# Mutating a minibinder against a Streptomyces FadR/GntR family regulator

The target is a FadR/GntR family transcriptional regulator from Streptomyces.

Target sequence: MARGTMAEDVQAQIKQLILRRGLTPGDPLPTEAELVGLLDVSRNSVREALKALQAMRIVEIRHGFGTYVGPLTLEPFVEGVAFRAAVRHHQGESSLYELMEVREALEAGLIGTVARDLSAEDLAVLKGLVQRMAEEARGGQVQSATDRASSAIR

Starting binder: MKSLRKELKEDVDALTEIDIKVFQYVFPPTEEIEQFIESLRLQRKIIQEILESNSDSDSDSDSDDVVPDLKKIIKHAWSPLRFRLERLVRKNSR

Modelled complex:
């Protein structure tokens, strides 16, 4: 029987405990010893599960204080997707363009939700952004609009 | 309506951070790459500021007919960034 299967089962049980008890970031978890008793598994399995859950930001081990529900932030998702996309880029180029397409679609959609209420000032800012991006793309031989603004201040 | 826009902003911010981290992984930290990353950050900041200043709006989400060319305006902001990315990929494809 593979030990990794036991540790994965312990991870799932700890996550279910967090959900069933309605625990939120910063709330204390049962101690390691309590988890051993509650889940009827080895101490090593609990330790391995908590370590894996800490890497996912689901659990936070505070040395000398115990174990807590972690911050549940999106950082592991961001890092994982970014690194995977970078690896796939070296195998092909579509992942970089696909990520930008998703972002373009979301920005267009989000701006659309406020389109009727856009002021003339907001619209001018958007048109200025378009002009700036275009100037920067042509400016392999010309400083960016940001650099030109800085030079003018001098 | 307003709370849904807030949740989408967090997701857009995460997607933007993904893009920036991918570029930092894939490309050396040259001046050109840093300028490209700053252009992405600027566009995110401008879009976010517009969304935040209009977060109390009761606007209908289907407004392409009311503000013509808005979708095209966003596309025109992204087209130059796509062109620059294509150049960067070609320069660093070794």
């Amino acid at each position: 029987m593979a030990r990794g299967t036991m540790a994965e089962d312990v991870q799932a049980q700890i996550k279910q405990l967090i959900l069933r008890r309605g625990l939120t970031p910063g709330d204390p978890l049962p101690t390691e010893a309590e988890l051993v008793g509650l889940l009827d598994v080895s101490r090593n399995s609990v330790r391995e599960a908590l370590k894996a859950l800490q890497a996912m930001r689901i659990v936070e081990i505070r040395h000398g204080f115990g174990t807590y529900v972690g911050p549940l932030t999106l950082e592991p998702f961001v890092e994982g997707v970014a690194f995977r996309a970078a690896v796939r880029h070296h195998q092909g180029e579509s992942s970089l363009y696909e990520l930008m397409e998703v972002r373009e679609a979301l920005e267009a959609g989000l701006i659309g939700t406020v389109a009727r209420d856009l002021s003339a000032e907001d619209l001018a800012v958007l048109k200025g952004l378009v002009q700036r991006m275009a100037e920067e793309a042509r400016g392999g031989q010309v400083q960016s609009a940001t650099d030109r603004a800085s030079s003018a201040i001098r | 309506m307003k709370s849904l826009r807030k949740e989408l902003k967090e997701d857009v911010d995460a997607l933007t951070e993904i893009d920036i981290k991918v570029f930092q992984y894939v490309f050396p930290p040259t001046e050109e790459i840093e300028q490209f990353i700053e252009s992405l950050r600027l566009q995110r900041k401008i879009i976010q500021e517009i969304l935040e200043s209009n977060s109390d709006s009761d606007s209908d989400s289907d407004s392409d007919d009311v503000v013509p060319d808005l979708k095209k305006i966003i596309k025109h902001a992204w087209s130059p960034l796509r062109f620059r990315l294509e150049r960067l990929v070609r320069k660093n494809s070794r």

All structures and effects on binding described here are computed predictions, not laboratory measurements.

## Variant 1

The starting binder, our first parent, receives p.Leu8Lys, p.Lys21His and p.Ala77Arg. In helix 1, Leu8 touches target Leu110, and Lys21 pairs with target Glu79. In helix 3, Ala77 sits against target Leu129 and Val130.

The variant scores far below the parent and cannot be placed reliably on the target. Putting two charges into greasy sites while removing a salt bridge is a plausible cause.

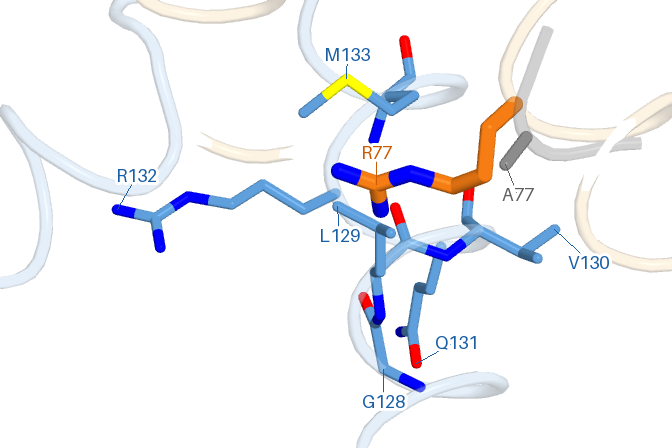
p.Ala77Arg laid onto the parent's pose near target Leu129 and Val130, with the old side chain gray, the new one orange and target residues blue. Dashes in these pictures mark polar contacts in a single prediction; only those that persist from model to model count as bonds in the text.

## Variant 2

Next come p.Arg44Gln, p.Ile50Ala, p.Ala77Met and p.Arg84Trp. In helix 2, Arg44 grazes target Arg103, while Ile50 contacts target Ile111, Asp122 and Leu126. Ala77 faces target Leu129 and Val130, and Arg84 forms a salt bridge with target Glu136.

This set underperforms in silico, again without a dependable pose. Alanine may leave a cavity at 50, and position 77 may lack room for either long side chain tried.

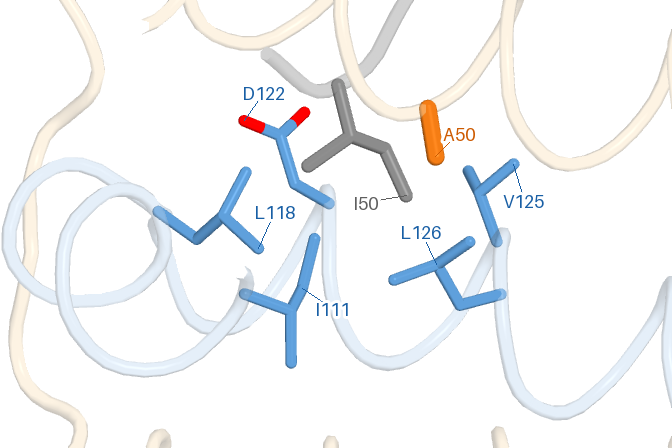
p.Ile50Ala beside target Ile111, Asp122 and Leu126.

## Variant 3

This variant combines p.Phe27Tyr, p.Leu51Ala and p.Ser53Gln. The binder's loop residue Phe27 touches target Leu96, Leu51 covers target Leu110, Ile111 and Val114, and Ser53 has no consistent partner.

Binding is predicted to be weaker, and the pose is uncertain. Trimming Leu51 probably gives up hydrophobic burial, though nothing isolates that mutation.

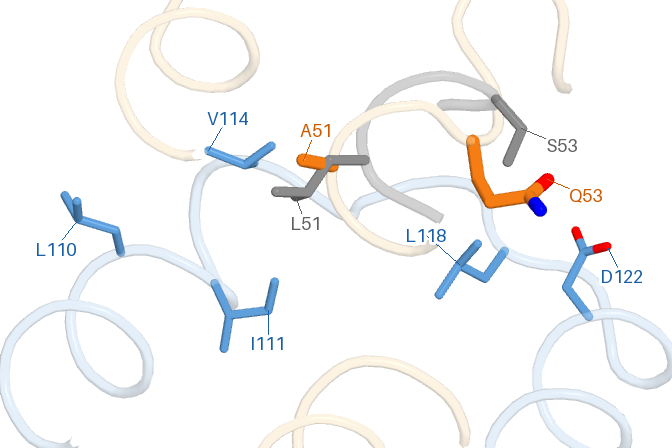
p.Leu51Ala and p.Ser53Gln near target Leu110, Ile111, Val114 and Asp122.

## Variant 4

The mutations are p.Ile47Met and p.Pro80Trp. Ile47 in helix 2 contacts target Glu107 and Ile111, and Pro80 in helix 3 rests on target Met133 and Ala134.

The modelled interaction gets much stronger, so both mutations enter the parent. Met47 keeps only Glu107, whereas Trp80 spreads over target Ala134, Ala137 and Arg138. The small alanines likely leave room for a broad ring, and removing a proline may also steady the helix. Methionine's share of the gain is unknown.

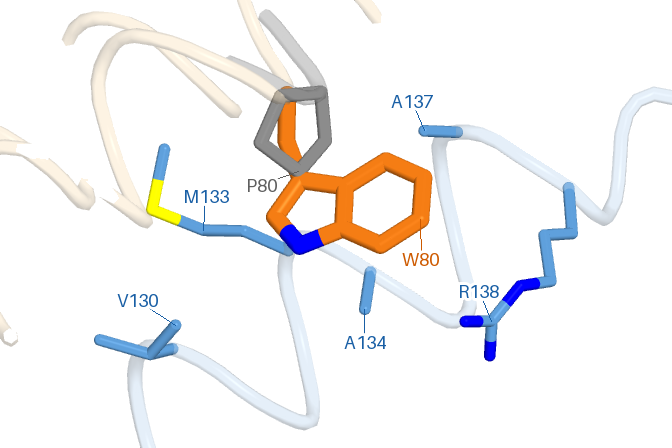
p.Pro80Trp against target Met133, Ala134, Ala137 and Arg138.

## Variant 5

Here we have p.Arg5His, p.Glu31Arg, p.Leu81Ile and p.Arg82Gln. Arg5 hydrogen-bonds to the backbone of target Val114 but lies near the like charge of target Arg116. Glu31 has no steady contact, Leu81 touches target Met100 and Met133, and Arg82 pairs with target Glu104.

The variant scores about level with the parent, which stays. His5 and Gln82 only skim the target, Arg31 finds no partner, and Ile81 retains Met133. The lost polar bonds seem dispensable, unless other changes offset them.

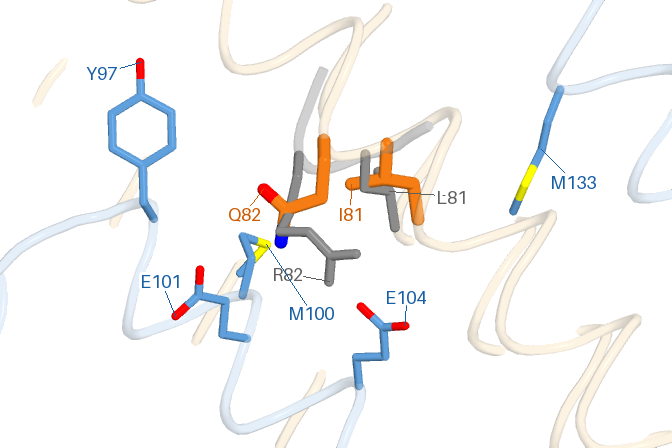
p.Arg82Gln and p.Leu81Ile near target Met100, Glu104 and Met133.

## Variant 6

Consider p.Ile18Val, p.Ser53Leu and p.Arg84Val. Ile18 in helix 1 nestles against target Val78, Val81 and Ala82. Ser53 brushes the target loop around Leu118, and Arg84 lies along target Glu136 and Ala137.

The result underperforms the parent in silico. Val18 keeps the same partners, Leu53 gains target Leu118 and Asp122, and Val84 holds only Ala137. Shorter side chains at 18 and 84 may fill their sites less completely.

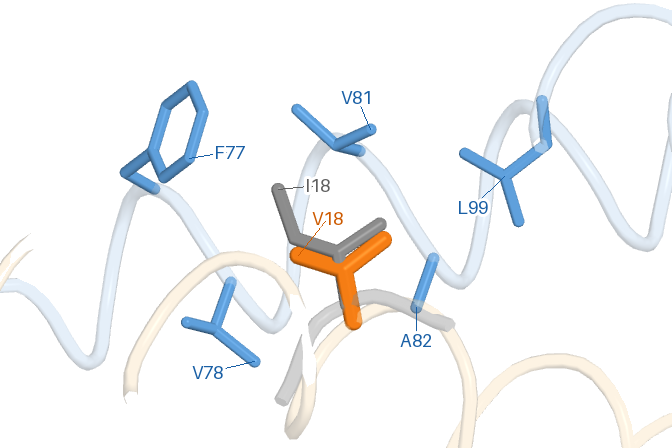
p.Ile18Val beside target Val78, Val81 and Ala82.

## Variant 7

This one carries p.Phe36Leu, p.Lys71Arg and p.Leu85Glu. Phe36 touches target Met100, and Lys71 touches target Ile111. Leu85, late in helix 3, covers target Leu96, Tyr97 and Met100.

Predicted binding is far weaker. Arg71 adds a hydrogen bond to the backbone of target Ala108, but Leu36 loses contact and Glu85 lets go of Leu96. A carboxylate is costly to strip of water, so it probably suits this hydrophobic patch poorly.

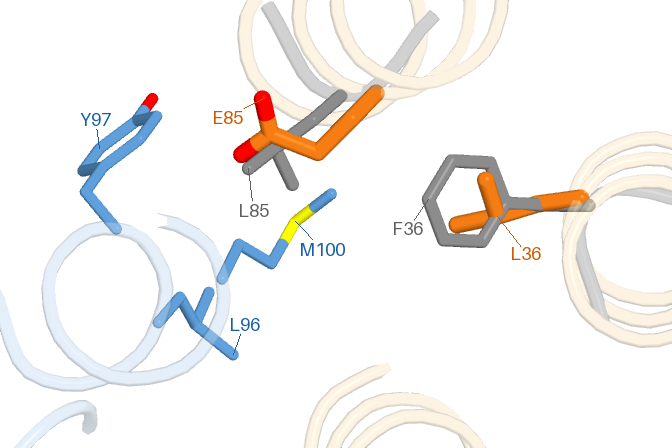
p.Leu85Glu and p.Phe36Leu around target Leu96, Tyr97 and Met100.

## Variant 8

The parent now takes p.Met1Lys, p.Ala14Tyr, p.Ser39Asn and p.Trp78His. Met1 contacts target Thr113, Ala14 grazes target Leu74 and Val78, and Ser39 hydrogen-bonds to target Glu136. Trp78 in helix 3 spans target Met100, Arg103, Glu104 and Glu107, hydrogen-bonding to the last.

The modelled interaction gets much weaker. Lys1 hardly reaches Thr113, Tyr14 presses against Leu74 and Val78, and Asn39 trades its hydrogen bond for contact with target Met133. His78 loses Met100 but keeps the Glu107 bond. These contacts do not single out a cause.

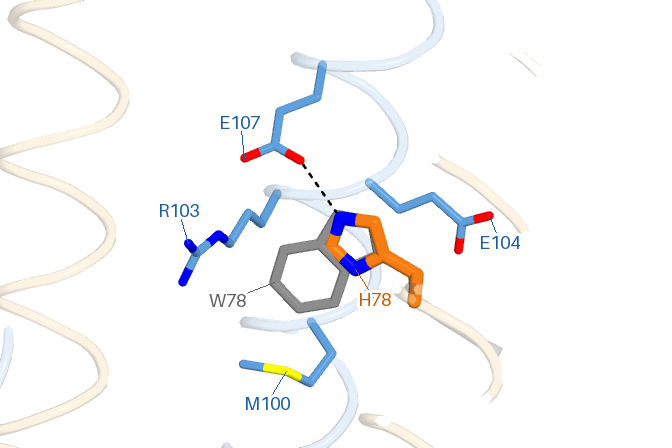
p.Trp78His among target Met100, Arg103, Glu104 and Glu107.

## Variant 9

The substitutions are p.Ile46Lys, p.Ser55Gly and p.Leu70Met. Ile46 in helix 2 meets target Leu129, Ser55 in a loop meets target Asp117, and Leu70 in helix 3 meets target Ile111 and Leu118.

The variant scores below the parent, and its pose shifts. Lys46 leaves Leu129 for target Met133 and a salt bridge with Glu136. Gly55 makes little contact, and Met70 swaps Leu118 for target Leu126, Lys127 and Val130. The new contacts apparently do not repay the disturbed packing.

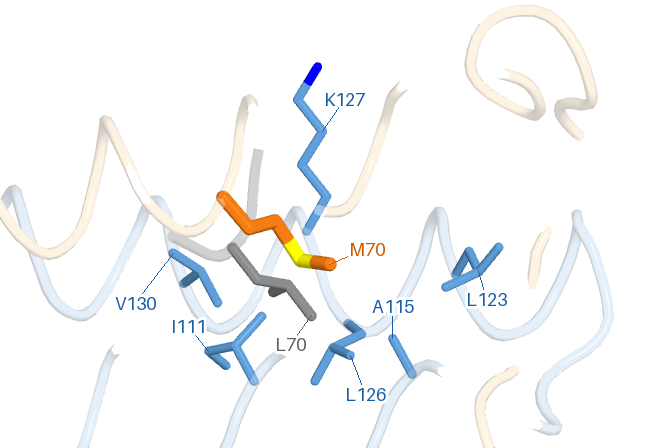
p.Leu70Met near target Ile111, Leu126, Lys127 and Val130, with the old binder laid onto the new pose.

## Variant 10

Now take p.Leu42Tyr, p.Ser55Asp and p.Trp78Arg. Leu42 lies on target Arg132 and Met133, Ser55 touches target Asp117, and Trp78 occupies its site between target Met100 and Glu107.

This combination underperforms badly in silico. Tyr42 adds a hydrogen bond to Arg132. Arg78 forms a salt bridge with Glu107 but loses Met100 and Arg103, and Asp55 disengages. Repulsion may contribute, since Arg78 arrives near target Arg103 and Asp55 near target Asp117.

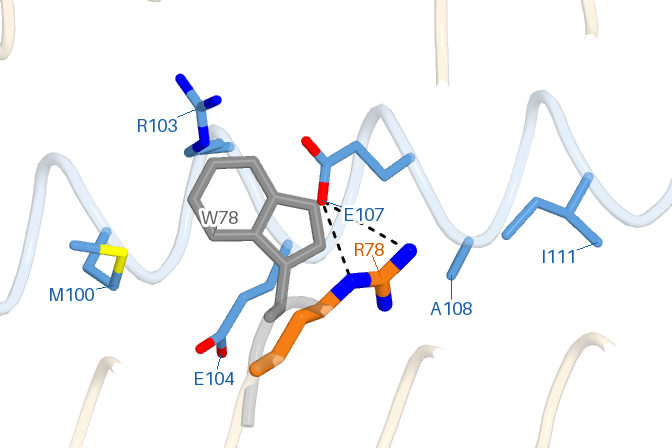
p.Trp78Arg near target Arg103, Glu104 and Glu107.

## Variant 11

This variant joins p.Leu8Val, p.Glu38Arg and p.Trp78His. Leu8 contacts target Leu106 and Leu110, Glu38 has no regular partner, and Trp78 hydrogen-bonds to target Glu107.

It is predicted to bind more tightly and becomes the parent. Val8 moves to target Val114, Arg38 stays free, and His78 touches target Arg103 and Glu104 while keeping the Glu107 bond. A smaller ring with a hydrogen-bond donor seems sufficient here. Since His78 also appears in variant 8, the accompanying mutations probably explain the opposite outcomes.

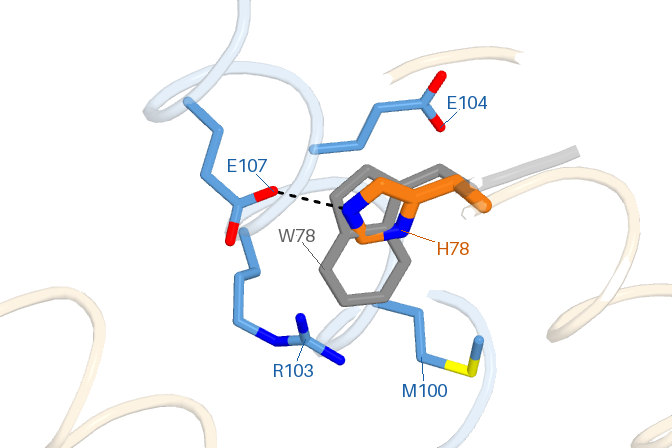
p.Trp78His beside target Arg103, Glu104 and Glu107.

## Variant 12

The pair here is p.Ile46Val and p.Phe83Ile. Ile46 touches target Leu129, and Phe83 in helix 3 reaches target Ala137 and Ala149.

The variant falls far below the parent's score. Val46 still meets Leu129, but Ile83 has no lasting contact. Losing the aromatic ring's reach is a likely explanation, although looser packing at 46 could contribute.

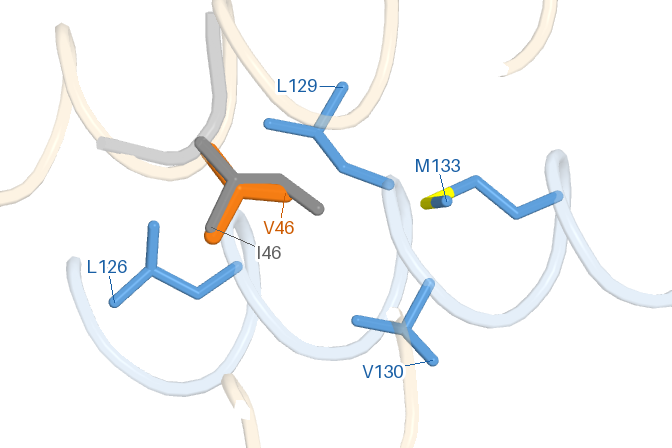
p.Ile46Val beside target Leu126, Leu129 and Val130.

## Variant 13

Helix 1 receives p.Arg5Glu and p.Val12Ile. Arg5 hydrogen-bonds to the backbone of target Val114 and Ala115, and Val12 touches target Glu107.

The modelled interaction weakens. Glu5 detaches, and Ile12 only brushes target Leu110. Histidine at 5 is tolerated in variant 5, so the trouble may be glutamate's charge near backbone carbonyls, or the extra bulk at 12, more than the missing arginine.

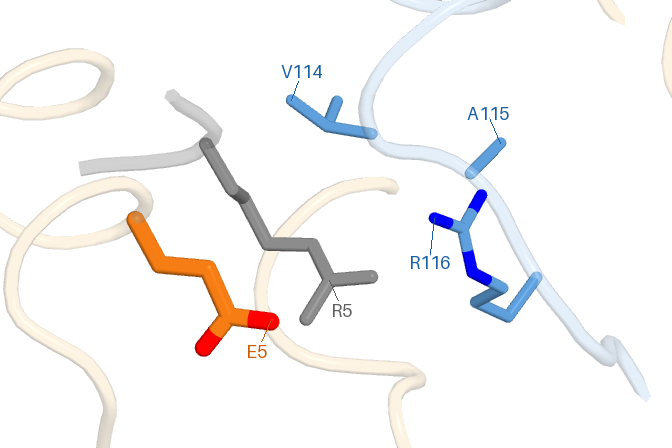
p.Arg5Glu near target Val114, Ala115 and Arg116.

## Variant 14

The set is p.Asp19Ile, p.His78Trp, p.Phe83Ile and p.Leu85Glu. Asp19 forms a salt bridge with target Arg103, and His78 bonds to target Glu107. Phe83 reaches target Ala137 and Ala149, and Leu85 contacts target Leu96 and Tyr97.

The design is predicted to bind far more weakly. Ile19 trades the salt bridge for packing on target Leu96, Leu99, Met100 and Arg103, and Trp78 regains Met100. However, Ile83 again detaches and Glu85 sits against Leu96 and Met100. Both appear in earlier large drops, making them the leading suspects.

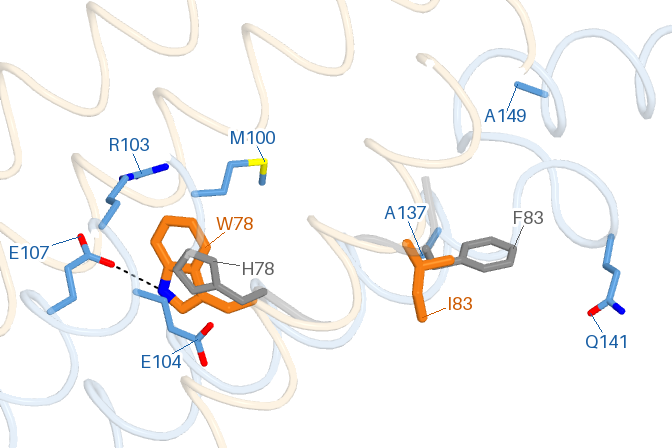
p.His78Trp and p.Phe83Ile with target Met100, Glu107, Ala137 and Ala149.

## Variant 15

The mutations are p.Val22Ala, p.Glu49Ala, p.Asn54Ser and p.Asp69Glu. Val22 contacts target Ala82, Ala85 and Leu96. Glu49 touches target Leu126 and bonds through backbone to target Arg116. Asn54 grazes that arginine, and Asp69 grazes target Leu123.

The variant outperforms the parent in silico and replaces it. Ala22 keeps only Ala82, and Ala49 makes little contact. Ser54 hydrogen-bonds to the backbone of target Ala115, while the longer Glu69 lies along Leu123 and forms a salt bridge with target Lys127. These new polar bonds plausibly outweigh the lost packing.

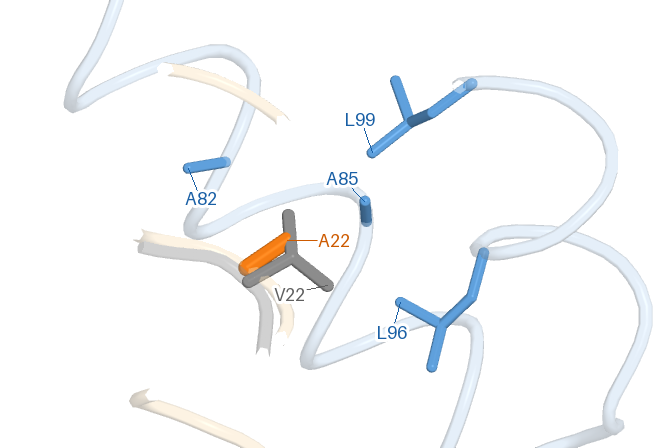
p.Val22Ala near target Ala82, Ala85 and Leu96.

## Variant 16

Next are p.Tyr25Leu, p.Leu70Ala, p.Trp80Leu and p.Ser93Ala. Tyr25 hydrogen-bonds to target Glu79 and covers Ala82, Phe83 and Ala86 on the same target helix. Leu70 contacts target Ile111, Arg116, Leu118 and Leu123. Trp80 covers target Ala134, Ala137 and Arg138, and Ser93 is unengaged.

Modelled binding gets weaker. Leu25 loses Glu79 and Ala82, Ala70 scarcely reaches its neighbours, Leu80 retreats to target Met133 and Ala134, and Ala93 stays free. Shrinking three well-packed side chains probably buries less surface.

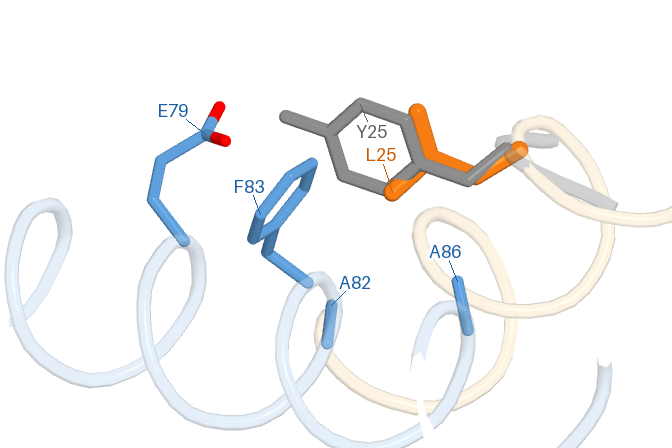
p.Tyr25Leu against target Glu79, Ala82, Phe83 and Ala86.

## Variant 17

This variant has p.Leu15Asn, p.Ile73Met and p.Trp80Val. Leu15 touches target Arg103 and Leu106, Ile73 touches target Leu126 and Lys127, and Trp80 extends to target Ala137 and Arg138.

It scores below the parent. Asn15 keeps its partners but puts an amide against a leucine, and Met73 adds target Val130. Val80, like Leu80, reaches only target Met133 and Ala134, which again suggests the large ring matters.

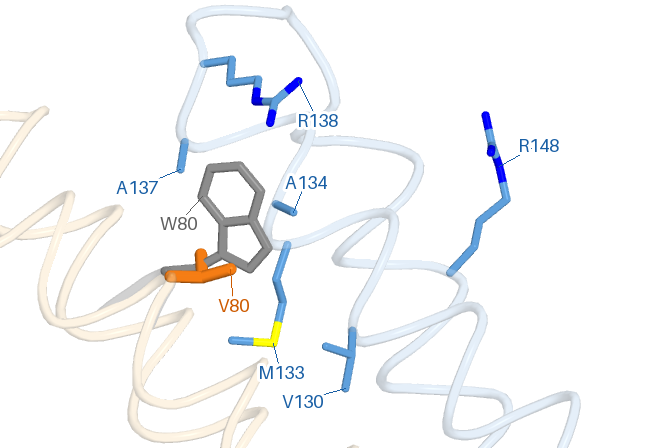
p.Trp80Val near target Met133, Ala134, Ala137 and Arg138.

## The resulting design

Variant 15 is the overall best and is predicted to bind far more tightly than the start, with a confidently modelled interface. It carries p.Leu8Val, p.Val22Ala, p.Glu38Arg, p.Ile47Met, p.Glu49Ala, p.Asn54Ser, p.Asp69Glu, p.Trp78His and p.Pro80Trp.

Final binder: MKSLRKEVKEDVDALTEIDIKAFQYVFPPTEEIEQFIRSLRLQRKIMQAILESSSDSDSDSDSDDVVPELKKIIKHAHSWLRFRLERLVRKNSR

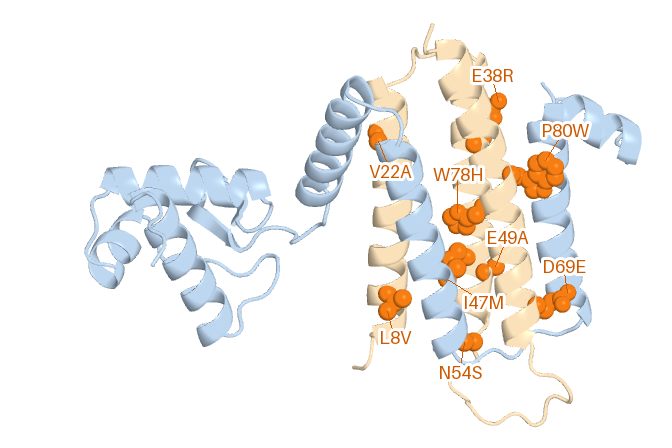
The final complex, with the target pale blue, the binder pale orange and side chains that differ from the start as orange spheres.

## What the predictions favor

Mutations always come in groups, so each preference is an inference. The predictions favor hydrophobic packing from all three binder helices. Ile18 and Tyr25 cover the target stretch from Val78 to Ala86, and Leu85 covers target Leu96, Tyr97 and Met100. Ile46, Ile50 and Leu70 fill the surface formed by target Ile111, Leu118, Leu126 and Leu129. Large aromatics at binder positions 80 and 83, around target Ala137, have some of the most consistent support.

The favored polar groups have specific partners. Binder position 78 suits a ring that donates a hydrogen bond to target Glu107. Asp19, Lys21 and Glu69 pair with target Arg103, Glu79 and Lys127 respectively, and Ser54 bonds to the backbone of target Ala115.

The predictions disfavor charges at greasy binder positions 8, 46 and 85, long side chains at 77, arginine at 78, and smaller side chains at 50, 70, 80 and 83. A new salt bridge does not appear to make up for lost packing in those places.